Side-chain swaps in a minibinder against a type III secretion chaperone

The target is a type III secretion system chaperone from Sulfidibacter corallicola, or possibly one domain of it. Its site is a largely hydrophobic stretch of β-sheet, bordered by helices and by loops rich in charged residues.

Target sequence: MKATEKLNSWLISIGTDVGLALALNQNGICAVKREEGPPLILEADDDDPNLSMISPLVDLSRYSRTERRRLLETSLQMNHVGGLAEIGMLALDEAEDRLLLTWSMPLALLDEPKLAETMDALLRLAQTLKAGYESDFTAEREASAQHPPPEFPPLPGMFA

The starting binder, 71 residues long: MSNLEYVGYIFRRRIKKDGKEVNKYYFVFYDPDDNSFVAFEYISDEEDPDEIDLDEVKGSDDPIEIPVIKR

The predicted pose of the binder on its target:
Amino acid sequence: MKATEKLNSWLISIGTDVGLALALNQNGICAVKREEGPPLILEADDDDPNLSMISPLVDLSRYSRTERRRLLETSLQMNHVGGLAEIGMLALDEAEDRLLLTWSMPLALLDEPKLAETMDALLRLAQTLKAGYESDFTAEREASAQHPPPEFPPLPGMFA
Amino acid sequence: MSNLEYVGYIFRRRIKKDGKEVNKYYFVFYDPDDNSFVAFEYISDEEDPDEIDLDEVKGSDDPIEIPVIKR
Repeated sequence: MKATEKLNSWLISIGTDVGLALALNQNGICAVKREEGPPLILEADDDDPNLSMISPLVDLSRYSRTERRRLLETSLQMNHVGGLAEIGMLALDEAEDRLLLTWSMPLALLDEPKLAETMDALLRLAQTLKAGYESDFTAEREASAQHPPPEFPPLPGMFA
Repeated sequence: MSNLEYVGYIFRRRIKKDGKEVNKYYFVFYDPDDNSFVAFEYISDEEDPDEIDLDEVKGSDDPIEIPVIKR
């Protein structure tokens, strides 16, 4: 049985448990979201031994250079061992205009319970991180309608 | 027929196709009639997503449904 066929059988089973139709399409792509969170995209390919999961957190094109620098520095700090790094990693997309939550694992190391747990954890974490980033910068933009830029407080909810 | 509302793209990733680097996008749309989301994978050498023809994107044969998990 091909690795993507096995993965697809697990996705179907997981979807049935939550009342959804989850499956890989012909390109090995599946997506799902929580009501209040960003989507999680799963990508699989039989020619690549890894399953990848990606969730968008922040549109960086909406932020100043200073805000981007602070956000990225905070994100790198959160990738440190013992932060949120037990559940994925924060990354830039290749256009450098999207902050992403990413995760990858060889398909050979995966089973259905691990897949289900990982999907749920990433969906919840992405929701929390996105809300925290948006809340902090919304408050700052309202405060910084004046000349001097304020100092950024620590982002709330960055440590799950 | 569907009145899909463009939401944005998830990310851009460079991939290699036929020896050339091109971009892979996931463009997301909202269907207000169904209160649902759909994504379209789109491959293009265009570096500016704002220059991409969204009608061509929505013409894809293989949309990615984004079902929503209830609490």

The binder's first two strands cover target Ile29, Ile41, Ile54 and Leu100 and meet the loop around target Glu94. Its C-terminal tail runs alongside target Ala31 to Glu35, pairing backbone to backbone with Lys33. All structures and binding effects here are computed predictions, not measurements. Each trial modifies the working design, the best so far, which is initially the starting binder.

Trial 1. Tyr9Leu replaces a first-strand tyrosine that hydrogen-bonds to target Asp97 and lies against Arg98, with a backbone hydrogen bond there too. Given this swap, the variant is expected to bind far less well than the working design. No reliable pose emerges, and the swap is dropped. Losing the hydroxyl's bond may matter in this setting, though that does not make tyrosine indispensable.

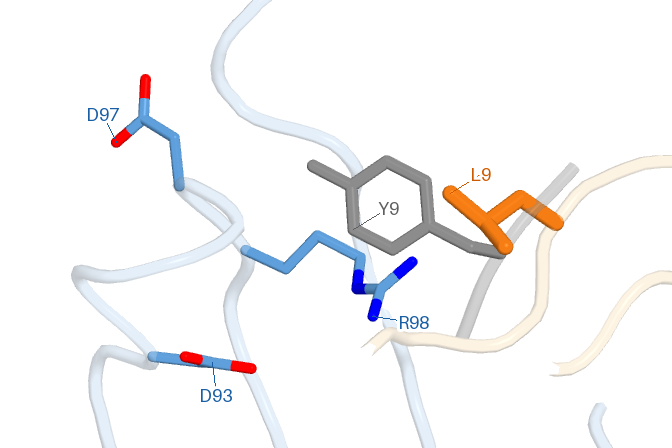
Tyr9Leu, with the old side chain in gray, the new one in orange, and target Asp93, Asp97 and Arg98 in blue. Here and below, any dashes link polar atoms that lie close in one sampled model; the text follows the consensus of the predictions, so the two can differ.

Trial 2. Ile10Val, Tyr26Phe and Ile66Phe come together. Binder Ile10 touches target Ile41 and Pro56, Tyr26 covers target Ile29 and Ile41 and hydrogen-bonds to Glu43, and Ile66 sits among target Ala31, Val32, Lys33 and Pro39. When the swaps are modeled, the complex is greatly destabilized, and none is kept. With the binder's placement uncertain, the lost hydroxyl and the altered packing are both plausible causes.

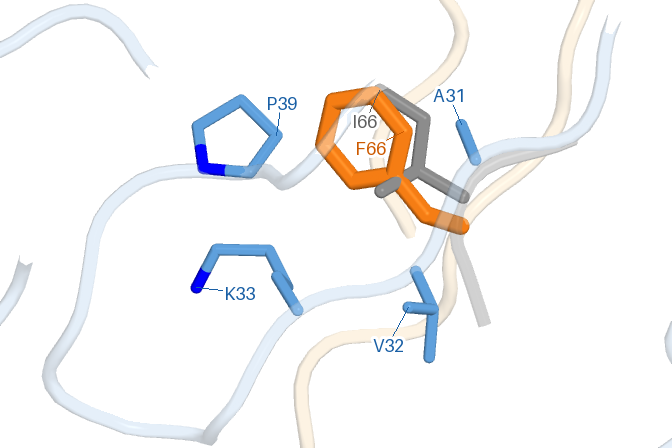
Ile66Phe, overlaid on the earlier pose, beside target Ala31, Val32, Lys33 and Pro39.

Trial 3. Phe11Arg, Arg12Tyr and Arg14Asn alter the first strand. Binder Phe11 rests on target Ile54, Asp93 and Leu100, while the arginines make backbone hydrogen bonds along target Asp93 and Glu94. The variant is predicted to be a much worse binder and is set aside. It has no dependable pose. Putting a charge on a hydrophobic patch looks costly, but that swap is not tested alone.

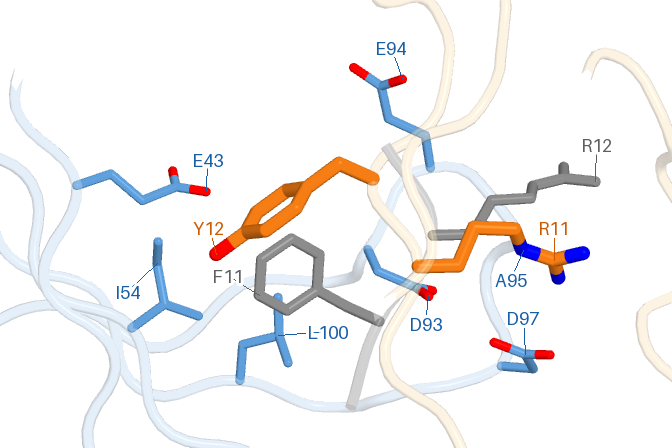
Phe11Arg and Arg12Tyr, overlaid on the earlier pose, near target Ile54, Asp93, Glu94 and Leu100.

Trial 4. Arg14Asn and Val68Arg change binder residues that lie against target Glu94 and against target Lys33 and Glu35, respectively. The pair is computed to be strongly unfavorable for binding and is discarded. The new contacts are unresolved. Repulsion from target Lys33 could contribute, as could removing a positive charge beside Glu94.

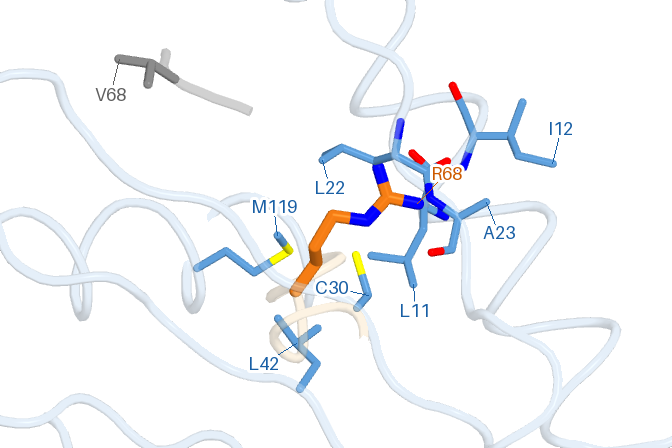
Val68Arg, overlaid on the earlier pose, with target residues including Leu22, Ala23, Cys30 and Leu42.

Trial 5. Tyr9Met removes the ring beside target Asp97 and Arg98, and Asp62Glu lengthens a binder loop residue that hydrogen-bonds to target Asn25 and touches Gln26. Against the working design, predicted binding comes out far worse, so neither stays. The binder cannot be placed with confidence, and either swap might disturb a polar contact.

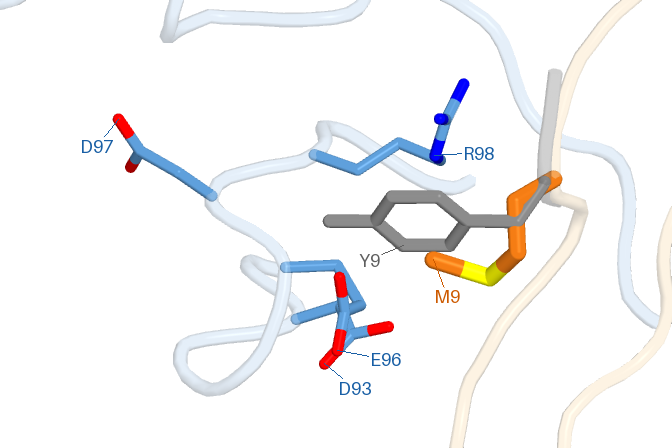
Tyr9Met beside target Asp93, Glu96, Asp97 and Arg98.

Trial 6. Ile69Phe enlarges a tail residue that contacts target Leu20 and Val32 and pairs with the backbone of Lys33. With this swap, the variant is expected to fall well short of the working design, and isoleucine stays. No clear pose is found. A rigid ring may be too bulky to fit while the backbones remain paired.

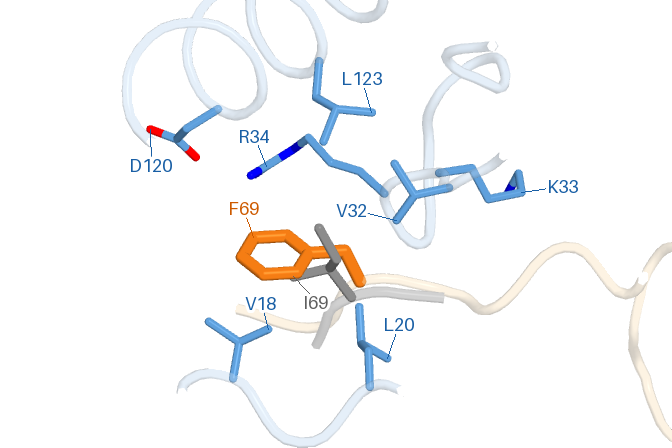
Ile69Phe among target Val18, Leu20, Val32 and Leu123.

Trial 7. Arg12Phe and Arg14Ala replace the binder arginines running along target Asp93, Glu94 and Ala95. Modeling them leaves the complex much less stable, and both are rejected. There is no trustworthy pose to inspect. Although the original hydrogen bonds involve backbone, this acidic loop may also favor positive side chains nearby.

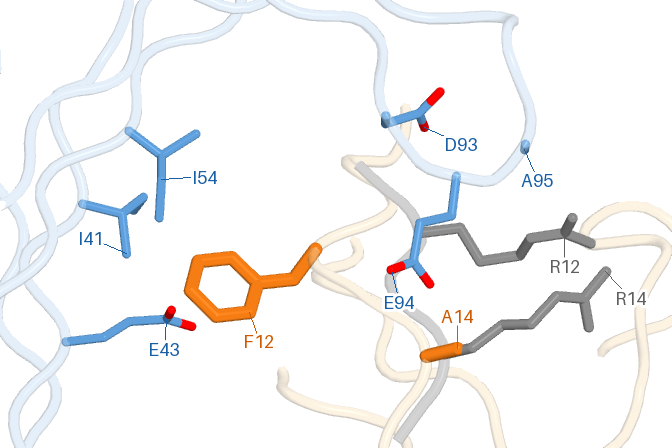
Arg12Phe and Arg14Ala, overlaid on the earlier pose, near target Asp93, Glu94 and Ala95.

Trial 8. Glu65Ile changes a tail residue that only grazes target Ala31. The variant is predicted to be a far poorer binder than the working design and is not retained. Its placement is uncertain, and the contacts do not explain so large a loss.

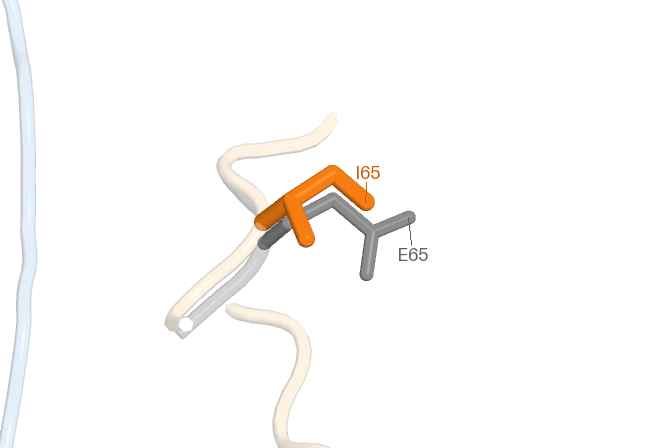
Glu65Ile, with no target residue near enough to be drawn.

Trial 9. Ile10Trp puts the largest side chain where isoleucine meets target Ile41 and Pro56 and makes a backbone hydrogen bond to Arg98. The swap is modeled as highly unfavorable for binding and is dropped. No convincing complex forms, possibly because the indole is too large for the space against the target's sheet.

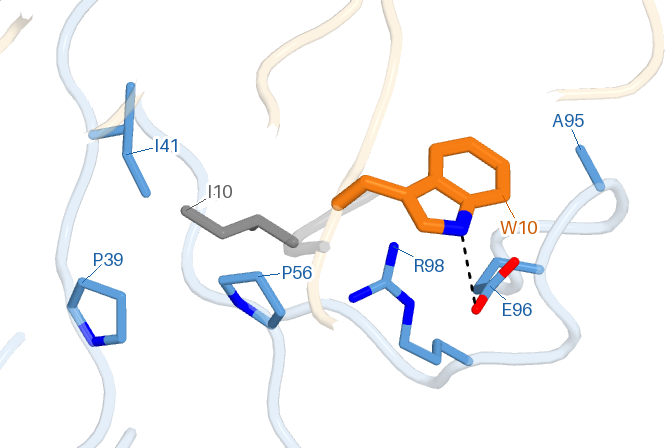
Ile10Trp beside target Pro39, Ile41, Pro56 and Arg98.

Trial 10. Leu4Val, Ile66Val and Ile69Leu are all conservative swaps. Binder Leu4 has no consistent target contact, Ile66 lies on target Ala31 to Lys33 and Pro39, and Ile69 on target Leu20 and Val32. Compared with the working design, predicted binding is worse, though less drastically than in the preceding trials, and the set is discarded. Without a settled pose or separate tests, no single swap can be blamed.

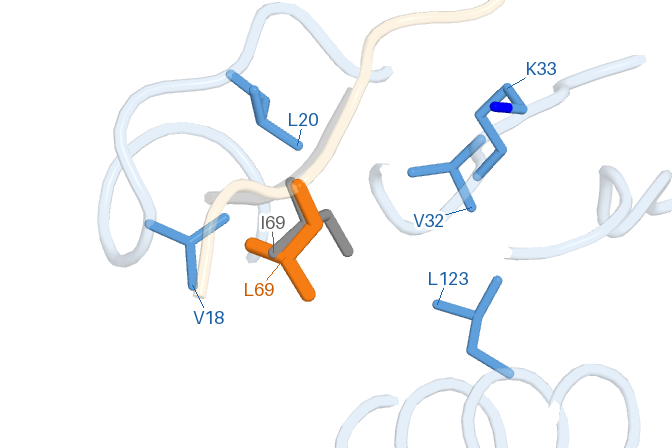
Ile69Leu among target Val18, Leu20, Val32, Lys33 and Leu123.

Trial 11. Arg12Asn, Phe37Asp and Ile66Tyr are combined. Binder Arg12 follows target Asp93 to Ala95, Phe37 on the third strand brushes target Lys33, and Ile66 occupies the patch by target Ala31 and Pro39. Given these swaps, binding is expected to fall far below that of the working design, which stands. The pose is undetermined. Tyrosine may crowd position 66, as phenylalanine might in trial 2, but neither ring is tested alone.

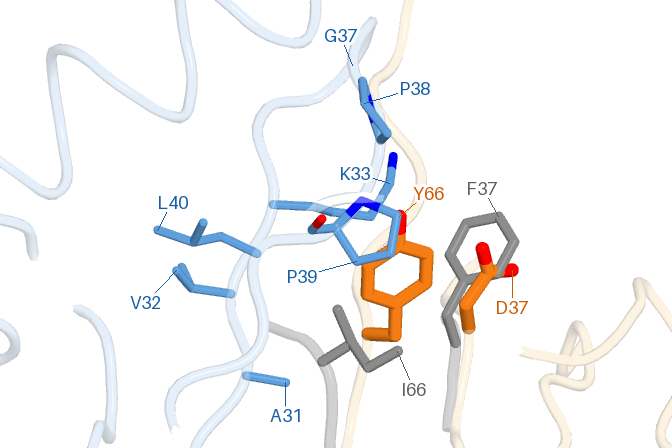
Ile66Tyr and Phe37Asp, overlaid on the earlier pose, near target Ala31, Val32, Lys33 and Pro39.

Trial 12. Arg13His and Lys24Asn replace residues on the binder's first and second strands that each form a salt bridge with target Glu43. When they are modeled, the complex is severely destabilized, and neither is kept. No firm pose results, but the likely cause is the loss of positive charge around that carboxylate.

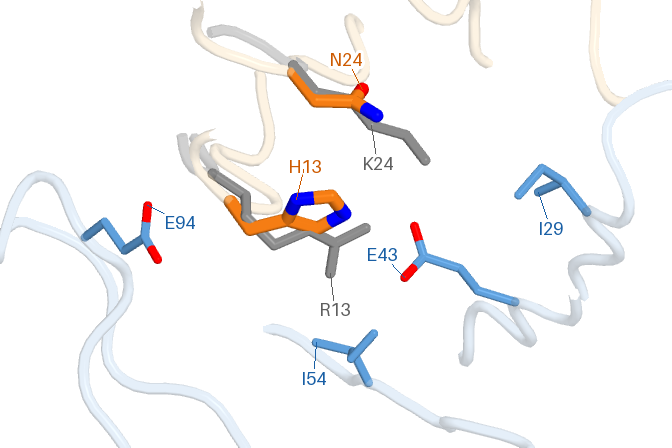
Arg13His and Lys24Asn, overlaid on the earlier pose, with target Ile29, Glu43, Ile54 and Glu94.

Trial 13. Ile10Leu moves the branch point of the side chain that sits on target Ile41 and Pro56. The variant is predicted to be a far better binder and becomes the working design. Leucine keeps target Ile41 and the backbone bond to Arg98, and reaches Pro39 and Phe159 in place of Pro56. Binder Phe11 gains target Ile41, while binder Tyr9 leaves target Asp97 and Arg98 for Glu96. Set beside the tryptophan result, this suggests that the position rewards a well-shaped aliphatic group more than bulk.

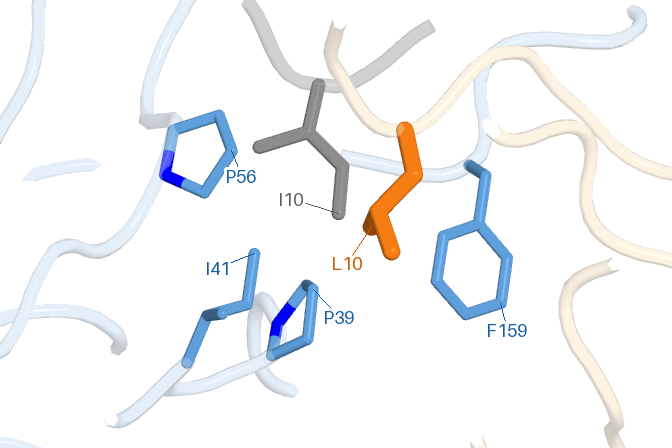
Ile10Leu among target Pro39, Ile41, Pro56 and Phe159.

Trial 14. Ile69Leu and Lys70Arg change neighbors in the tail, where the isoleucine contacts target Leu20 and Val32 and the lysine scarcely reaches Glu35. The pair is computed to be favorable for binding, and both are carried forward. Binder Leu69 trades target Val32 for Val18 and extends the backbone pairing to Glu35, with which binder Arg70 forms a salt bridge. Elsewhere, binder Arg12 loses its packing against target Glu96. A more firmly anchored tail probably explains the gain, though the credit cannot be divided.

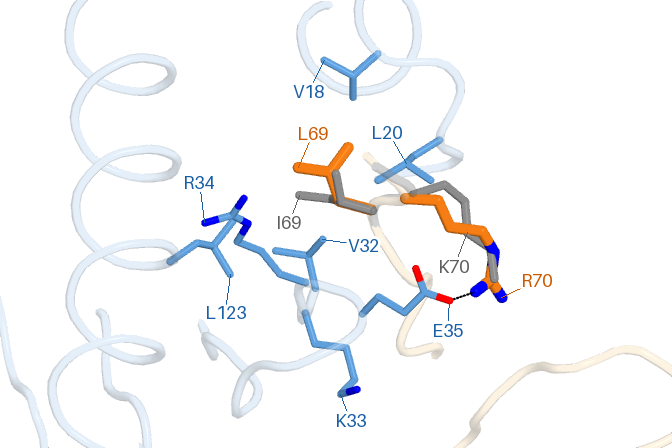
Ile69Leu and Lys70Arg beside target Val18, Leu20, Lys33 and Glu35.

Trial 15. Val68Trp enlarges the tail residue lying across target Lys33 and Glu35. Relative to the working design, modeled binding is far worse, so valine stays. The variant finds no well-defined pose. A small β-branched residue may help keep the tail extended for pairing, which would also fit the loss in trial 4, where arginine takes this position.

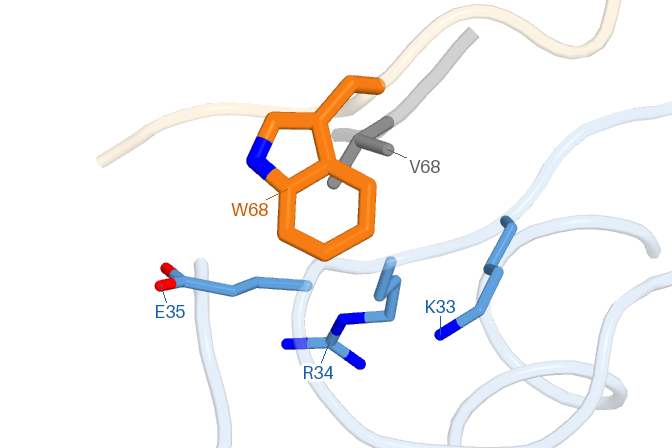
Val68Trp beside target Lys33, Arg34 and Glu35.

Trial 16. Arg12Ser shortens a binder residue that, in the working design, forms a salt bridge with target Glu96. Given this swap, the variant is expected to bind much more weakly, and it is rejected. Serine hydrogen-bonds to that glutamate and the pose shifts: binder Glu41 gains a hydrogen bond to target Asn27, while binder Pro63 loses a backbone bond to target Asn25. A neutral contact apparently cannot replace positive charge at this acidic loop, consistent with the other variants lacking Arg12.

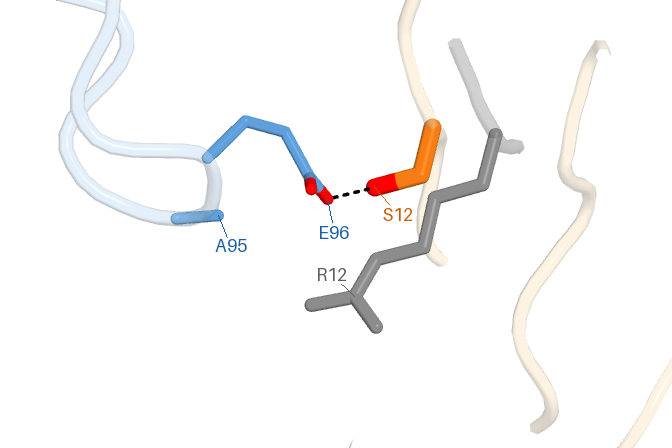
Arg12Ser beside target Ala95 and Glu96.

Trial 17. Ile64Glu puts a carboxylate in the binder loop where isoleucine rests on target Ile29. Once it is modeled, the complex is sharply destabilized, and the swap is dropped. The new contacts cannot be established, but exchanging a hydrophobic contact for a partly buried charge is probably expensive.

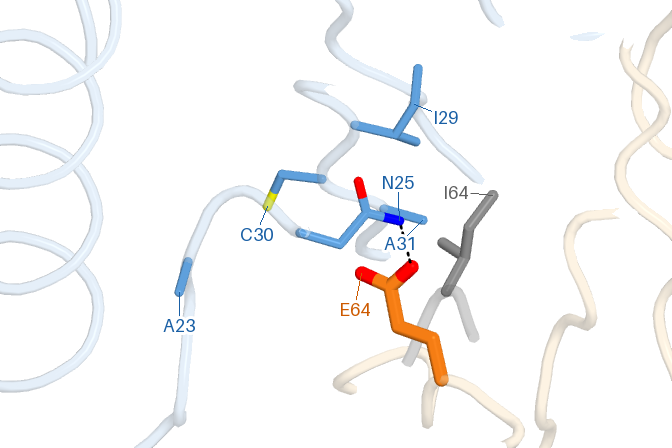
Ile64Glu near target Asn25, Ile29 and Ala31.

Trial 18. Tyr9Leu, Val28Phe and Ile66Val are made together. Binder Tyr9 hydrogen-bonds to target Glu96 and pairs with the backbone of Gly157, Val28 on the second strand touches target Phe159, and Ile66 contacts target Ala31 to Lys33 and Phe159. The variant is predicted to be a better binder, and all three swaps are kept. The pose shifts, bringing Leu9 against target Arg98 with a backbone hydrogen bond, and both Phe28 and Val66 against target Lys33 and Pro39. Binder Leu10 now meets target Pro39 and Pro56, and Phe11 trades target Ile29 for Ile54. Binder Arg12 loses its bridge to target Glu96, and Lys24 its hydrogen bond to target Asn27. The larger residue at 28 may complement the smaller one at 66. Tyr9Leu and Ile66Val both appear in earlier losing variants, so their value probably depends on their surroundings.

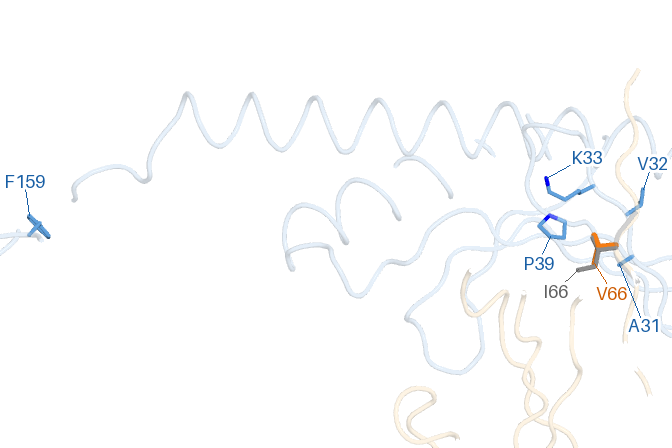
Ile66Val among target Ala31, Val32, Lys33, Pro39 and Phe159.

The best design overall comes from trial 18 and carries Tyr9Leu, Ile10Leu, Val28Phe, Ile66Val, Ile69Leu and Lys70Arg. It is predicted to bind far better than the start, with a confidently modeled interface.

Final sequence: MSNLEYVGLLFRRRIKKDGKEVNKYYFFFYDPDDNSFVAFEYISDEEDPDEIDLDEVKGSDDPIEVPVLRR

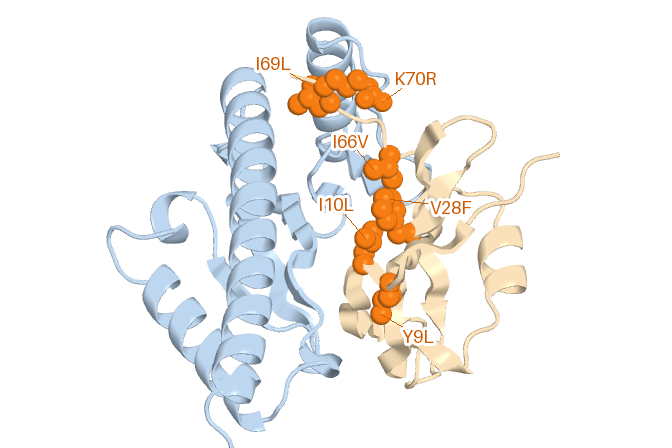
The final complex, with the target in pale blue, the binder in pale orange, and side chains that differ from the start as orange spheres.

The predictions favor a closely fitted hydrophobic center over target Ile29, Pro39, Ile41, Ile54 and Leu100. Leucine at binder position 10 is the only improvement traced to a single swap, and Phe11, Tyr26 and Ile64 complete that surface. Binder Leu9, Phe28 and Val66 are favored as a group, on top of the earlier gains. Around the rim, the models prefer positive side chains facing the target's acids: Arg12 by the loop bearing target Glu96 and Asp97, Arg13 and Lys24 at target Glu43, and Arg70 at target Glu35.

The tail is predicted to do best when it pairs with the backbone of target Lys33 and Glu35 and carries modest aliphatic residues, valine at 66 and 68 and leucine at 69. Binder Glu65 is worth keeping too, although its role is unexplained. The predictions argue against large rings at 10, 68 and 69, and probably at 66, against charges on the hydrophobic center, and against stripping positive charge from the rim.